# Designing a minibinder against a DUF4177 domain-containing protein

The target is a DUF4177 domain-containing protein from Bacteroidota.

Target sequence: MKKVIILAIALLVSFHSFSQTDTTKIEQYCEVIATPRLLSNKVTLEVNYGEEKSYWRDTRLKNDDGKLKKFNTIIDALNYMGKQGWAFVNAYPVKIGDIQIYHYGFRKLFSRSEVSDN

Starting binder sequence: MEEIIEAAINTDDQEEFDRLAEQLQDMMSLEEADKLLKRLKRMLKNGEIPADSPMAKVIREKMQ

The predicted pose of the binder on its target:
């Protein structure tokens, strides 16, 4: 009798804890830099989630095998971001000599539990 | 790097060109890539890149 009551209380506490999950959504942003390959029509992406640029980390988008992910067109790259749940915000070109680089702002809604504090 | 550039200019094999091009692009800063692109455009205009080569094809597309 007492053991069944204790088990039932534990189950009820578990349901209450589970039902109090924070569902608030917050917007997160990233910058995507699309760089054309010099000797092909493909593009590569660098994705920046607001990390310090002084990092020596490679922020270029890569396949599961660790090789640079290449897109046949800029639109293919944008569609990839859309499939990841990111929504387009803006774009602006930056020209470096004869090379044109596009910067894209993207946003995505995250639950509070998906976002690191600080 | 000049050896890789020369090989990329002279190959008529698309697979070899793609491999050499990837090596070059991975070695260069954007400033270096811009200088090379300008050089290759000049070379194409001067007839210094083999006609119908993979290099000539890609540089013509970059000039449009």
């Amino acid at each position: 009798m007492k053991k069944v009551i204790i088990l039932a209380i534990a189950l009820l506490v578990s349901f209450h804890s589970f039902s109090q999950t924070d569902t608030t959504k917050i917007e997160q942003y990233c910058e995507v830099i699309a760089t054309p390959r010099l000797l092909s029509n493909k593009v590569t992406l660098e994705v920046n989630y607001g990390e310090e640029k002084s990092y020596w980390r490679d922020t270029r988008l890569k396949n599961d095998d660790g090789k640079l992910k290449k897109f046949n067109t800029i639109i293919d790259a944008l569609n990839y971001m859309g499939k990841q749940g990111w929504a387009f915000v803006n774009a602006y070109p930056v020209k470096i000599g004869d090379i044109q680089i596009y910067h894209y702002g993207f946003r995505k809604l995250f639950s509070r539990s998906e976002v690191s504090d600080n | 790097m000049e050896e890789i550039i020369e090989a990329a200019i002279n190959t008529d094999d698309q697979e070899e060109f793609d491999r050499l091009a990837e090596q070059l692009q991975d070695m260069m800063s954007l400033e270096e890539a811009d200088k090379l692109l300008k050089r290759l455009k000049r070379m194409l205009k001067n007839g210094e890149i083999p006609a119908d080569s993979p290099m000539a094809k890609v540089i013509r597309e970059k000039m449009q």

Every structure here is a prediction, and every verdict on binding is computed from the modelled interface rather than measured.

## Helices 2 and 4 at the target's R37–N41 loop

The first variant combines Q25Y and D26W in binder helix 2 with K62D in helix 4, and its predicted affinity is lower. In the starting design, our template, Q25 lies against target R37, L38 and L39 and hydrogen-bonds to the backbone of the two leucines. Binder D26 forms a salt bridge with target R37, while K62 hydrogen-bonds to the backbone of target R37 and S40. The variant cannot be docked reliably, and the loss cannot be assigned to any one substitution.

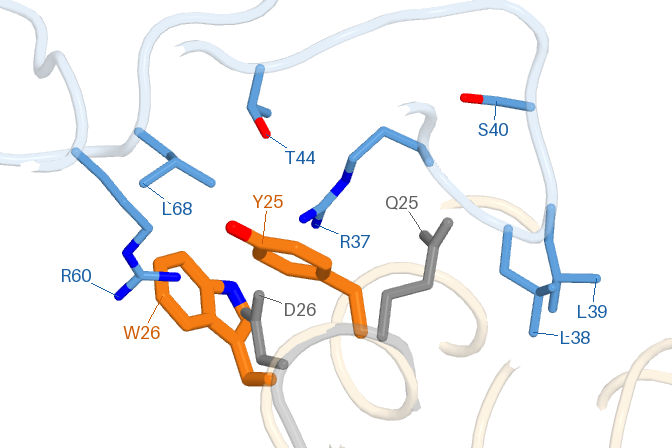
Q25Y and D26W laid onto the template's pose near target R37, L38, L39 and R60, with old side chains gray, new ones orange and target residues blue. The close-ups each come from a single predicted structure, whose polar contacts are dashed; a bond that most other predictions lack is treated as absent in the text.

V58Q, in helix 4, is predicted to be neutral. The valine rests against target L39, and glutamine keeps that contact while reaching S40. Binder K62 also picks up target L38. The site seems to accept a flexible polar side chain without rewarding it, so V58 stays.

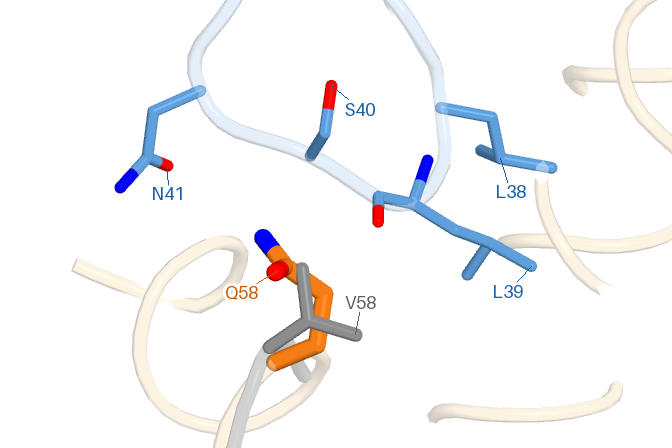
V58Q beside target L38, L39, S40 and N41.

At the same position, V58Y is expected to hurt. Where valine meets target L39, tyrosine gives no dependable model of the complex. Since glutamine fits, a reasonable inference is that the rigid ring needs more room than the loop allows.

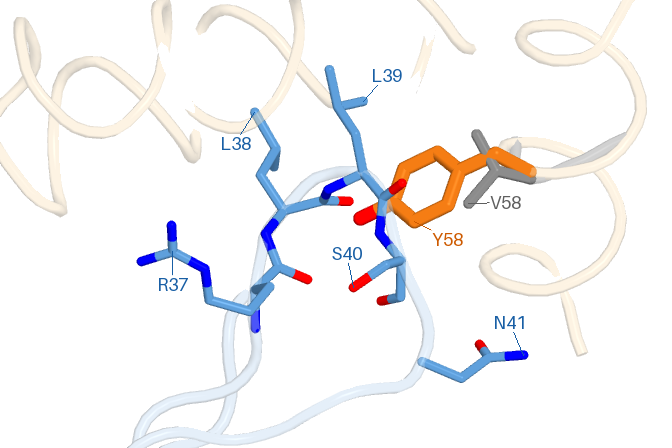
V58Y laid onto the template's pose beside target residues R37 to N41.

Together, D34H in helix 3 and M55L and V58I in helix 4 leave predicted affinity about the same. Binder D34 lies against target G97 and I99 and hydrogen-bonds to the backbone of D98, despite their like charges. Histidine removes both the repulsion and the bond, and touches target L38 and I99. Binder L55 largely loses methionine's contact with target L39, whereas I58 keeps its own and adds S40. Gains and losses may cancel, and the template is unchanged.

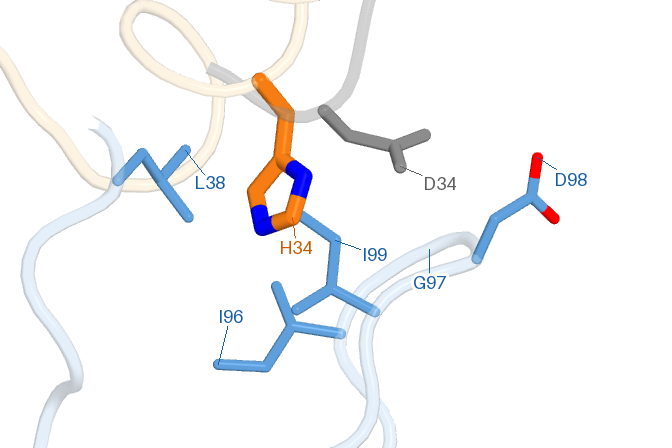
D34H among target L38, I96, G97, D98 and I99.

K62F is predicted to be deleterious. The lysine's amino group can donate hydrogen bonds to the backbone of target R37 and S40, which a phenyl ring cannot do. No convincing binding mode emerges, suggesting that these bonds help to position helix 4.

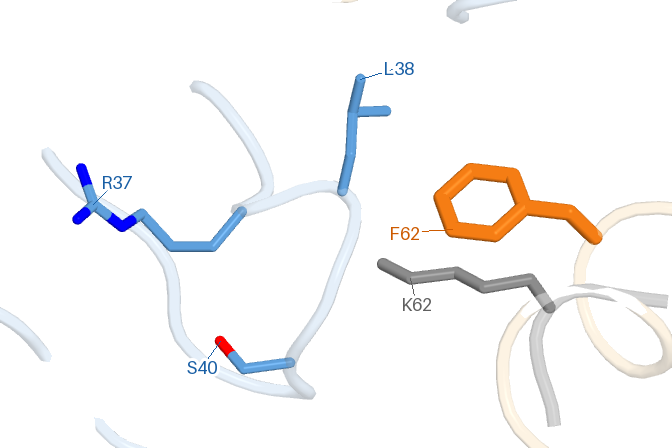
K62F near target R37, L38 and S40.

With F17K, in helix 2, predicted affinity falls. The phenylalanine only grazes target L39, yet with lysine the binder's placement becomes uncertain. So faint a contact does not explain the result, although the ring may support the binder's own fold.

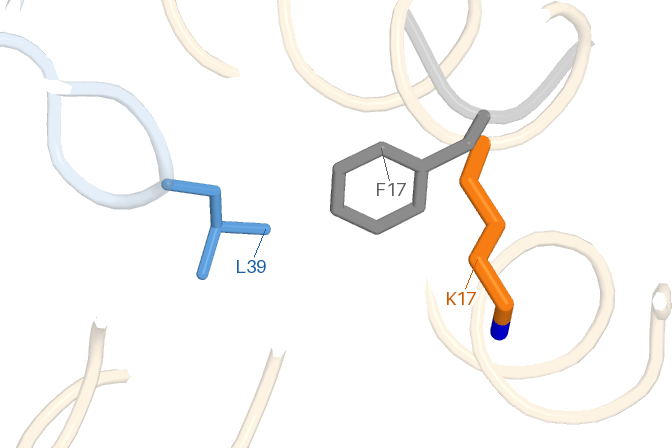
F17K beside target L39.

## Helices 2 and 3 between the target's loops

The next variant carries E22D in helix 2 with L37Y and K38R in helix 3, a combination expected to help. Binder D22 keeps the glutamate's salt bridges with target R37 and K70 and adds a backbone hydrogen bond with R37. Binder Y37 retains the leucine's contact with target L38 and extends to D98, so it spans two loops. Binder R38 lies against target D98, as the lysine did. The added bond and the longer reach are both plausible contributors, but neither is tested alone. All three substitutions enter the template.

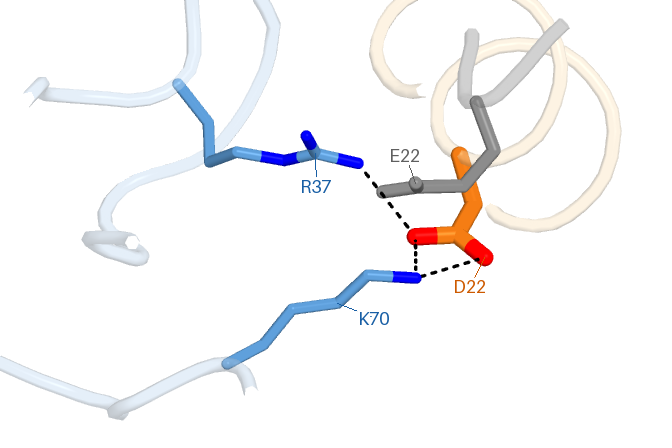
E22D with target R37 and K70.

L30R, in helix 3, lowers predicted affinity. The leucine sits against I96 and I101 on the target's strands, whereas arginine hardly reaches I96. Nearby, binder D34 loses its contact with target G97 and its bond to the D98 backbone. A long, charged side chain probably suits this hydrophobic surface poorly.

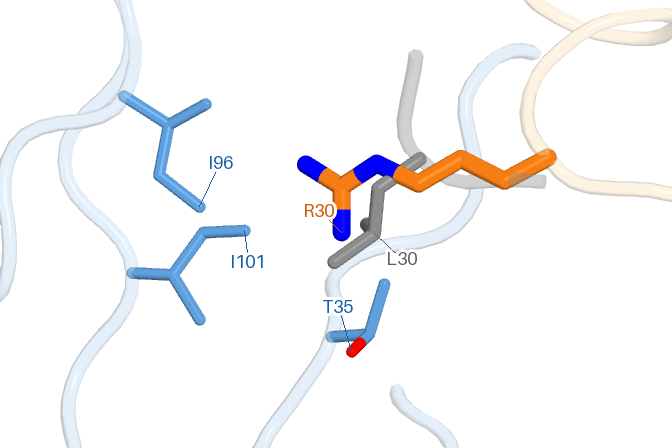
L30R near target T35, I96 and I101.

For L40F, also in helix 3, no real change is predicted. Phenylalanine turns a marginal contact with target L39 into proper packing. However, binder D34 loses its hold on target G97 and the D98 backbone, and binder Y37 no longer reaches D98. The gain at one loop appears to be paid for at the other, and the template keeps L40.

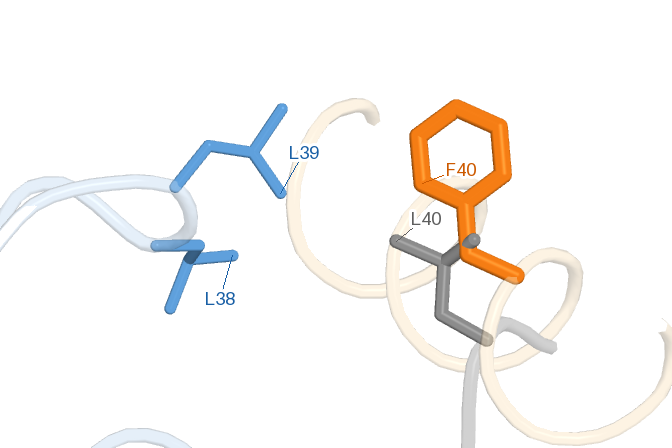
L40F beside target L38 and L39.

F17R is expected to hurt. Arginine makes more contact with target L39 than phenylalanine does, but binder Q25 shifts toward target R37 and L38, losing its packing and backbone bond with L39. The salt bridge from binder D26 to target R37 also disappears. Both basic residues tried at position 17 fare worse, consistent with the ring helping to hold the surrounding structure in place.

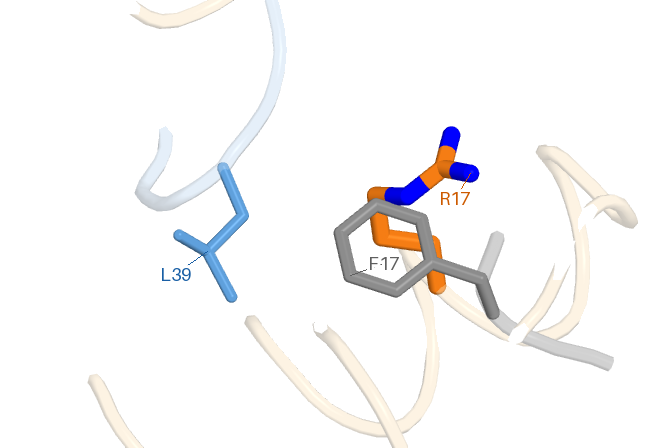
F17R beside target L39.

Q25D is predicted to be strongly beneficial. In the template, Q25 touches target R37 and L39 and hydrogen-bonds to the backbone of L38 and L39. Aspartate preserves all of this and regains the contact with target L38 that the previous template update lost. Binder L24 now meets target L39 too. A short carboxylate is well suited to accepting hydrogen bonds from backbone amides, and its charge complements the adjacent R37, so it may seat the loop more closely. D25 is carried forward.

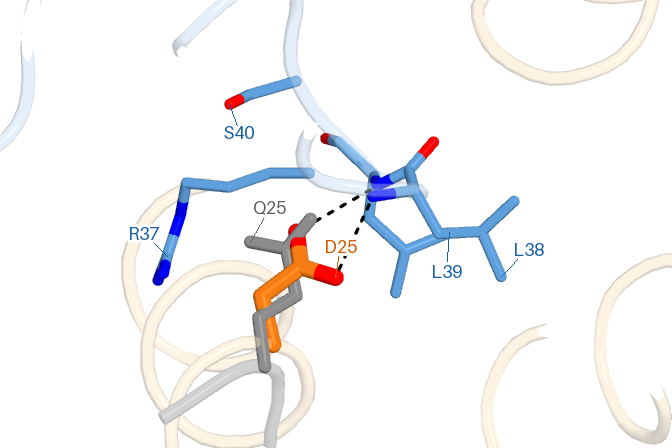
Q25D against target R37, L38, L39 and S40.

## Side chains around target R37, L38 and L39

Tried on this new template, V58Y gives a much lower predicted affinity. Once again, exchanging the valine that touches target L39 for tyrosine leaves no trustworthy pose. The same behavior in two backgrounds strengthens the inference that space here is limited.

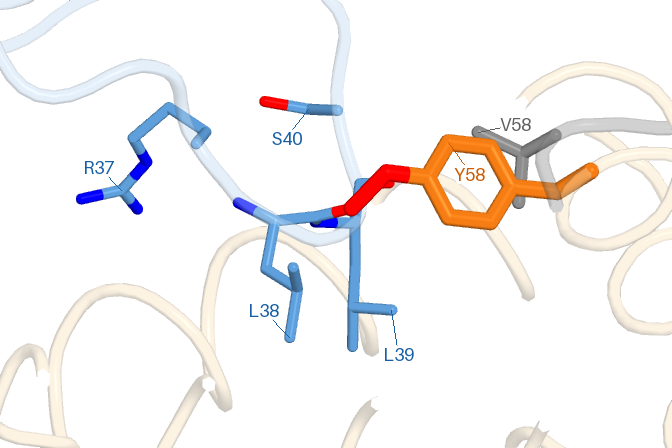
V58Y near target R37, L38, L39 and S40.

A variant with D25A, Y37L and K62H is predicted to be deleterious. Alanine still touches target R37 but loses the aspartate's packing and backbone bonds with L38 and L39. Binder L37 only brushes target L38, D98 and I99. H62 bonds to the backbone of target D98 in place of R37 and S40. Binder F17, A33 and L40 gain contacts with the two target leucines, but these apparently cannot make up for the combined losses.

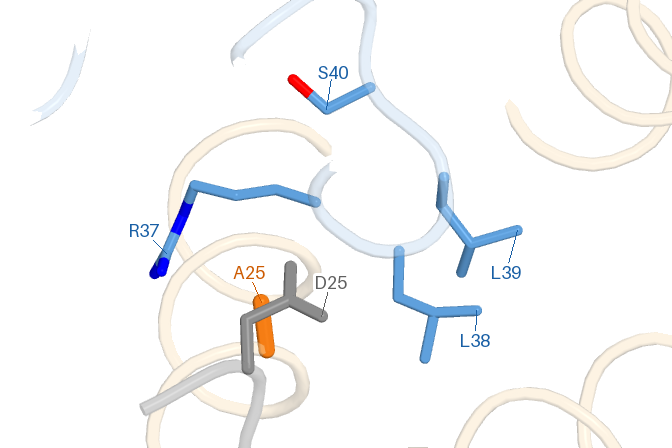
D25A beside target R37, L38, L39 and S40.

A21G, D34A and E61A, one each in helices 2, 3 and 4, are together expected to hurt. Glycine gives up most of the alanine's contact with target L39 and generally destabilizes helices. Binder A34 keeps target I99 but loses G97 and the bond to the D98 backbone. Position 61 goes from skimming target N41 to having no consistent partner. Whichever substitution matters most, removing the like-charge pair of binder D34 and target D98 is not enough to offset the losses.

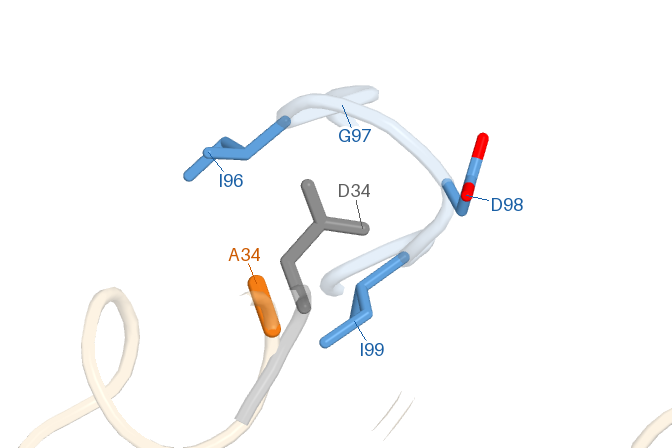
D34A near target I96, G97, D98 and I99.

Predicted affinity drops sharply when D26N, Y37W and E61Q are combined. The template's D26 forms salt bridges with both target R37 and K70, while the uncharged asparagine has only slight contact with R60 and L68. Binder D22 also loses its salt bridge and hydrogen bond with target R37. W37 keeps target L38 but not D98, and Q61 gains a hydrogen bond to target N41. The broken charge network is a likely cause, though this variant does not isolate it.

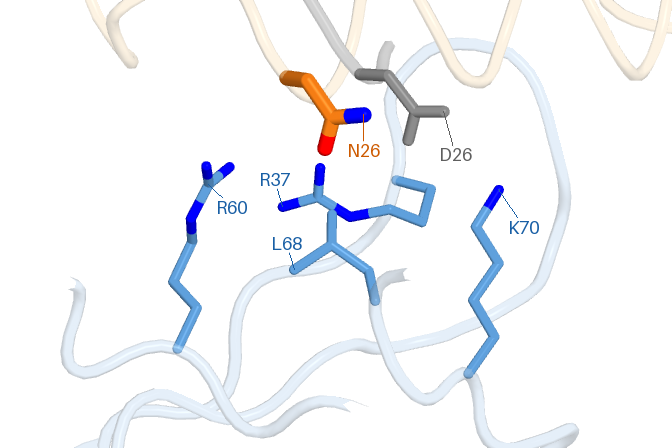
D26N among target R37, R60, L68 and K70.

K62L is predicted to be strongly deleterious. Leucine cannot make the lysine's hydrogen bonds to the backbone of target R37 and S40, and it scarcely touches L38. Binder D25 forms new bonds with target S40 but loses its packing against L38. Every variant that replaces K62 fares worse, which suggests a need for a long side chain ending in a hydrogen-bond donor.

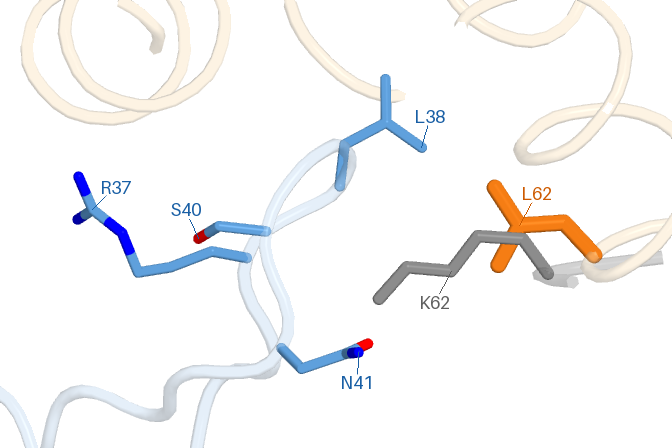
K62L near target R37, L38, S40 and N41.

On its own, D26S is expected to hurt a great deal. The salt bridges with target R37 and K70 vanish, and serine finds no lasting partner. As in the D26N variant, binder D22 lets go of target R37 and binder L24 leaves L39. A new salt bridge from binder D25 to target K70 does not compensate. The carboxylate at position 26 therefore seems to support its neighbors' contacts as well as its own.

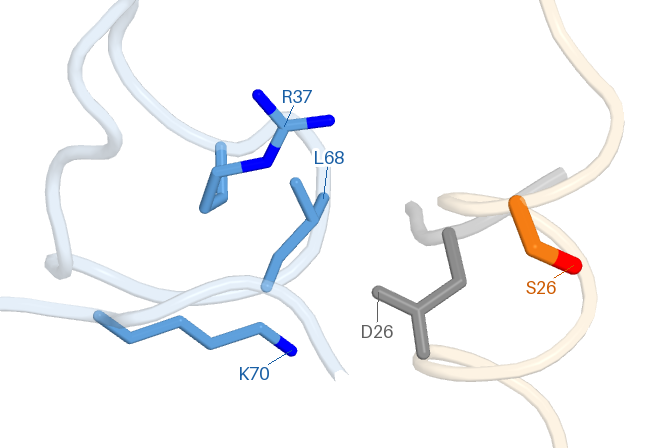
D26S near target R37, L68 and K70.

## Helix 3 at the target's strands

L30P gives a higher predicted affinity. In the current template the leucine touches target T35 and I101, whereas proline settles against I96. Binder Y37 gains contact with target I99, and binder D26 adds a backbone hydrogen bond with target R60. Proline is often tolerated at the start of a helix, where this residue lies. Unlike arginine, it is compact and nonpolar, and it may let helix 3 sit more snugly on the strands. P30 joins the template.

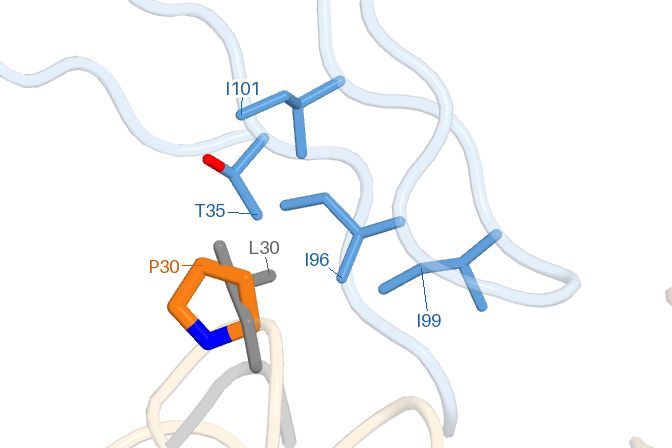
L30P near target T35, I96, I99 and I101.

## What the target wants from a binder

The best design carries E22D, Q25D, L30P, L37Y and K38R. Its predicted affinity is far higher than that of the starting design, and its interface is modelled with confidence.

Final binder sequence: MEEIIEAAINTDDQEEFDRLADQLDDMMSPEEADKLYRRLKRMLKNGEIPADSPMAKVIREKMQ

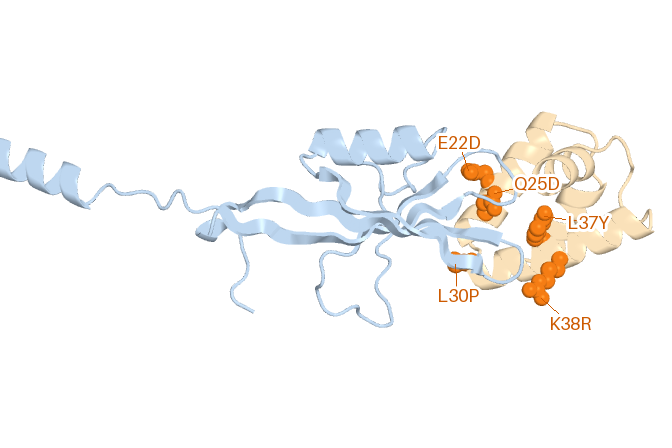
The final complex, with the target pale blue, the binder pale orange and side chains that differ from the start shown as orange spheres.

The predictions favor an acidic face on binder helix 2. In the final model, D22, D25 and D26 all form salt bridges with target R37, and D22 and D26 also pair with K70. They likewise favor hydrogen bonds to the backbone of the target's R37–S40 loop, made by the short D25 and the long K62. Around these polar anchors, binder A21, L24, M55 and V58 surround target L39, while binder L36 and Y37 cover target L38.

On helix 3, the models prefer a compact, nonpolar P30 against target I96. They retain D34 bonded to the backbone of target D98, with binder R38 and K41 balancing that residue's charge, and Y37 reaching across to target I99.

The predictions argue against removing the charge at binder position 26, replacing K62 with a hydrophobic residue, placing tyrosine at 58, or introducing a basic residue at 17 or arginine at 30. Extra packing on target L39 brings no predicted gain when it comes at the cost of the surrounding salt bridges and backbone hydrogen bonds.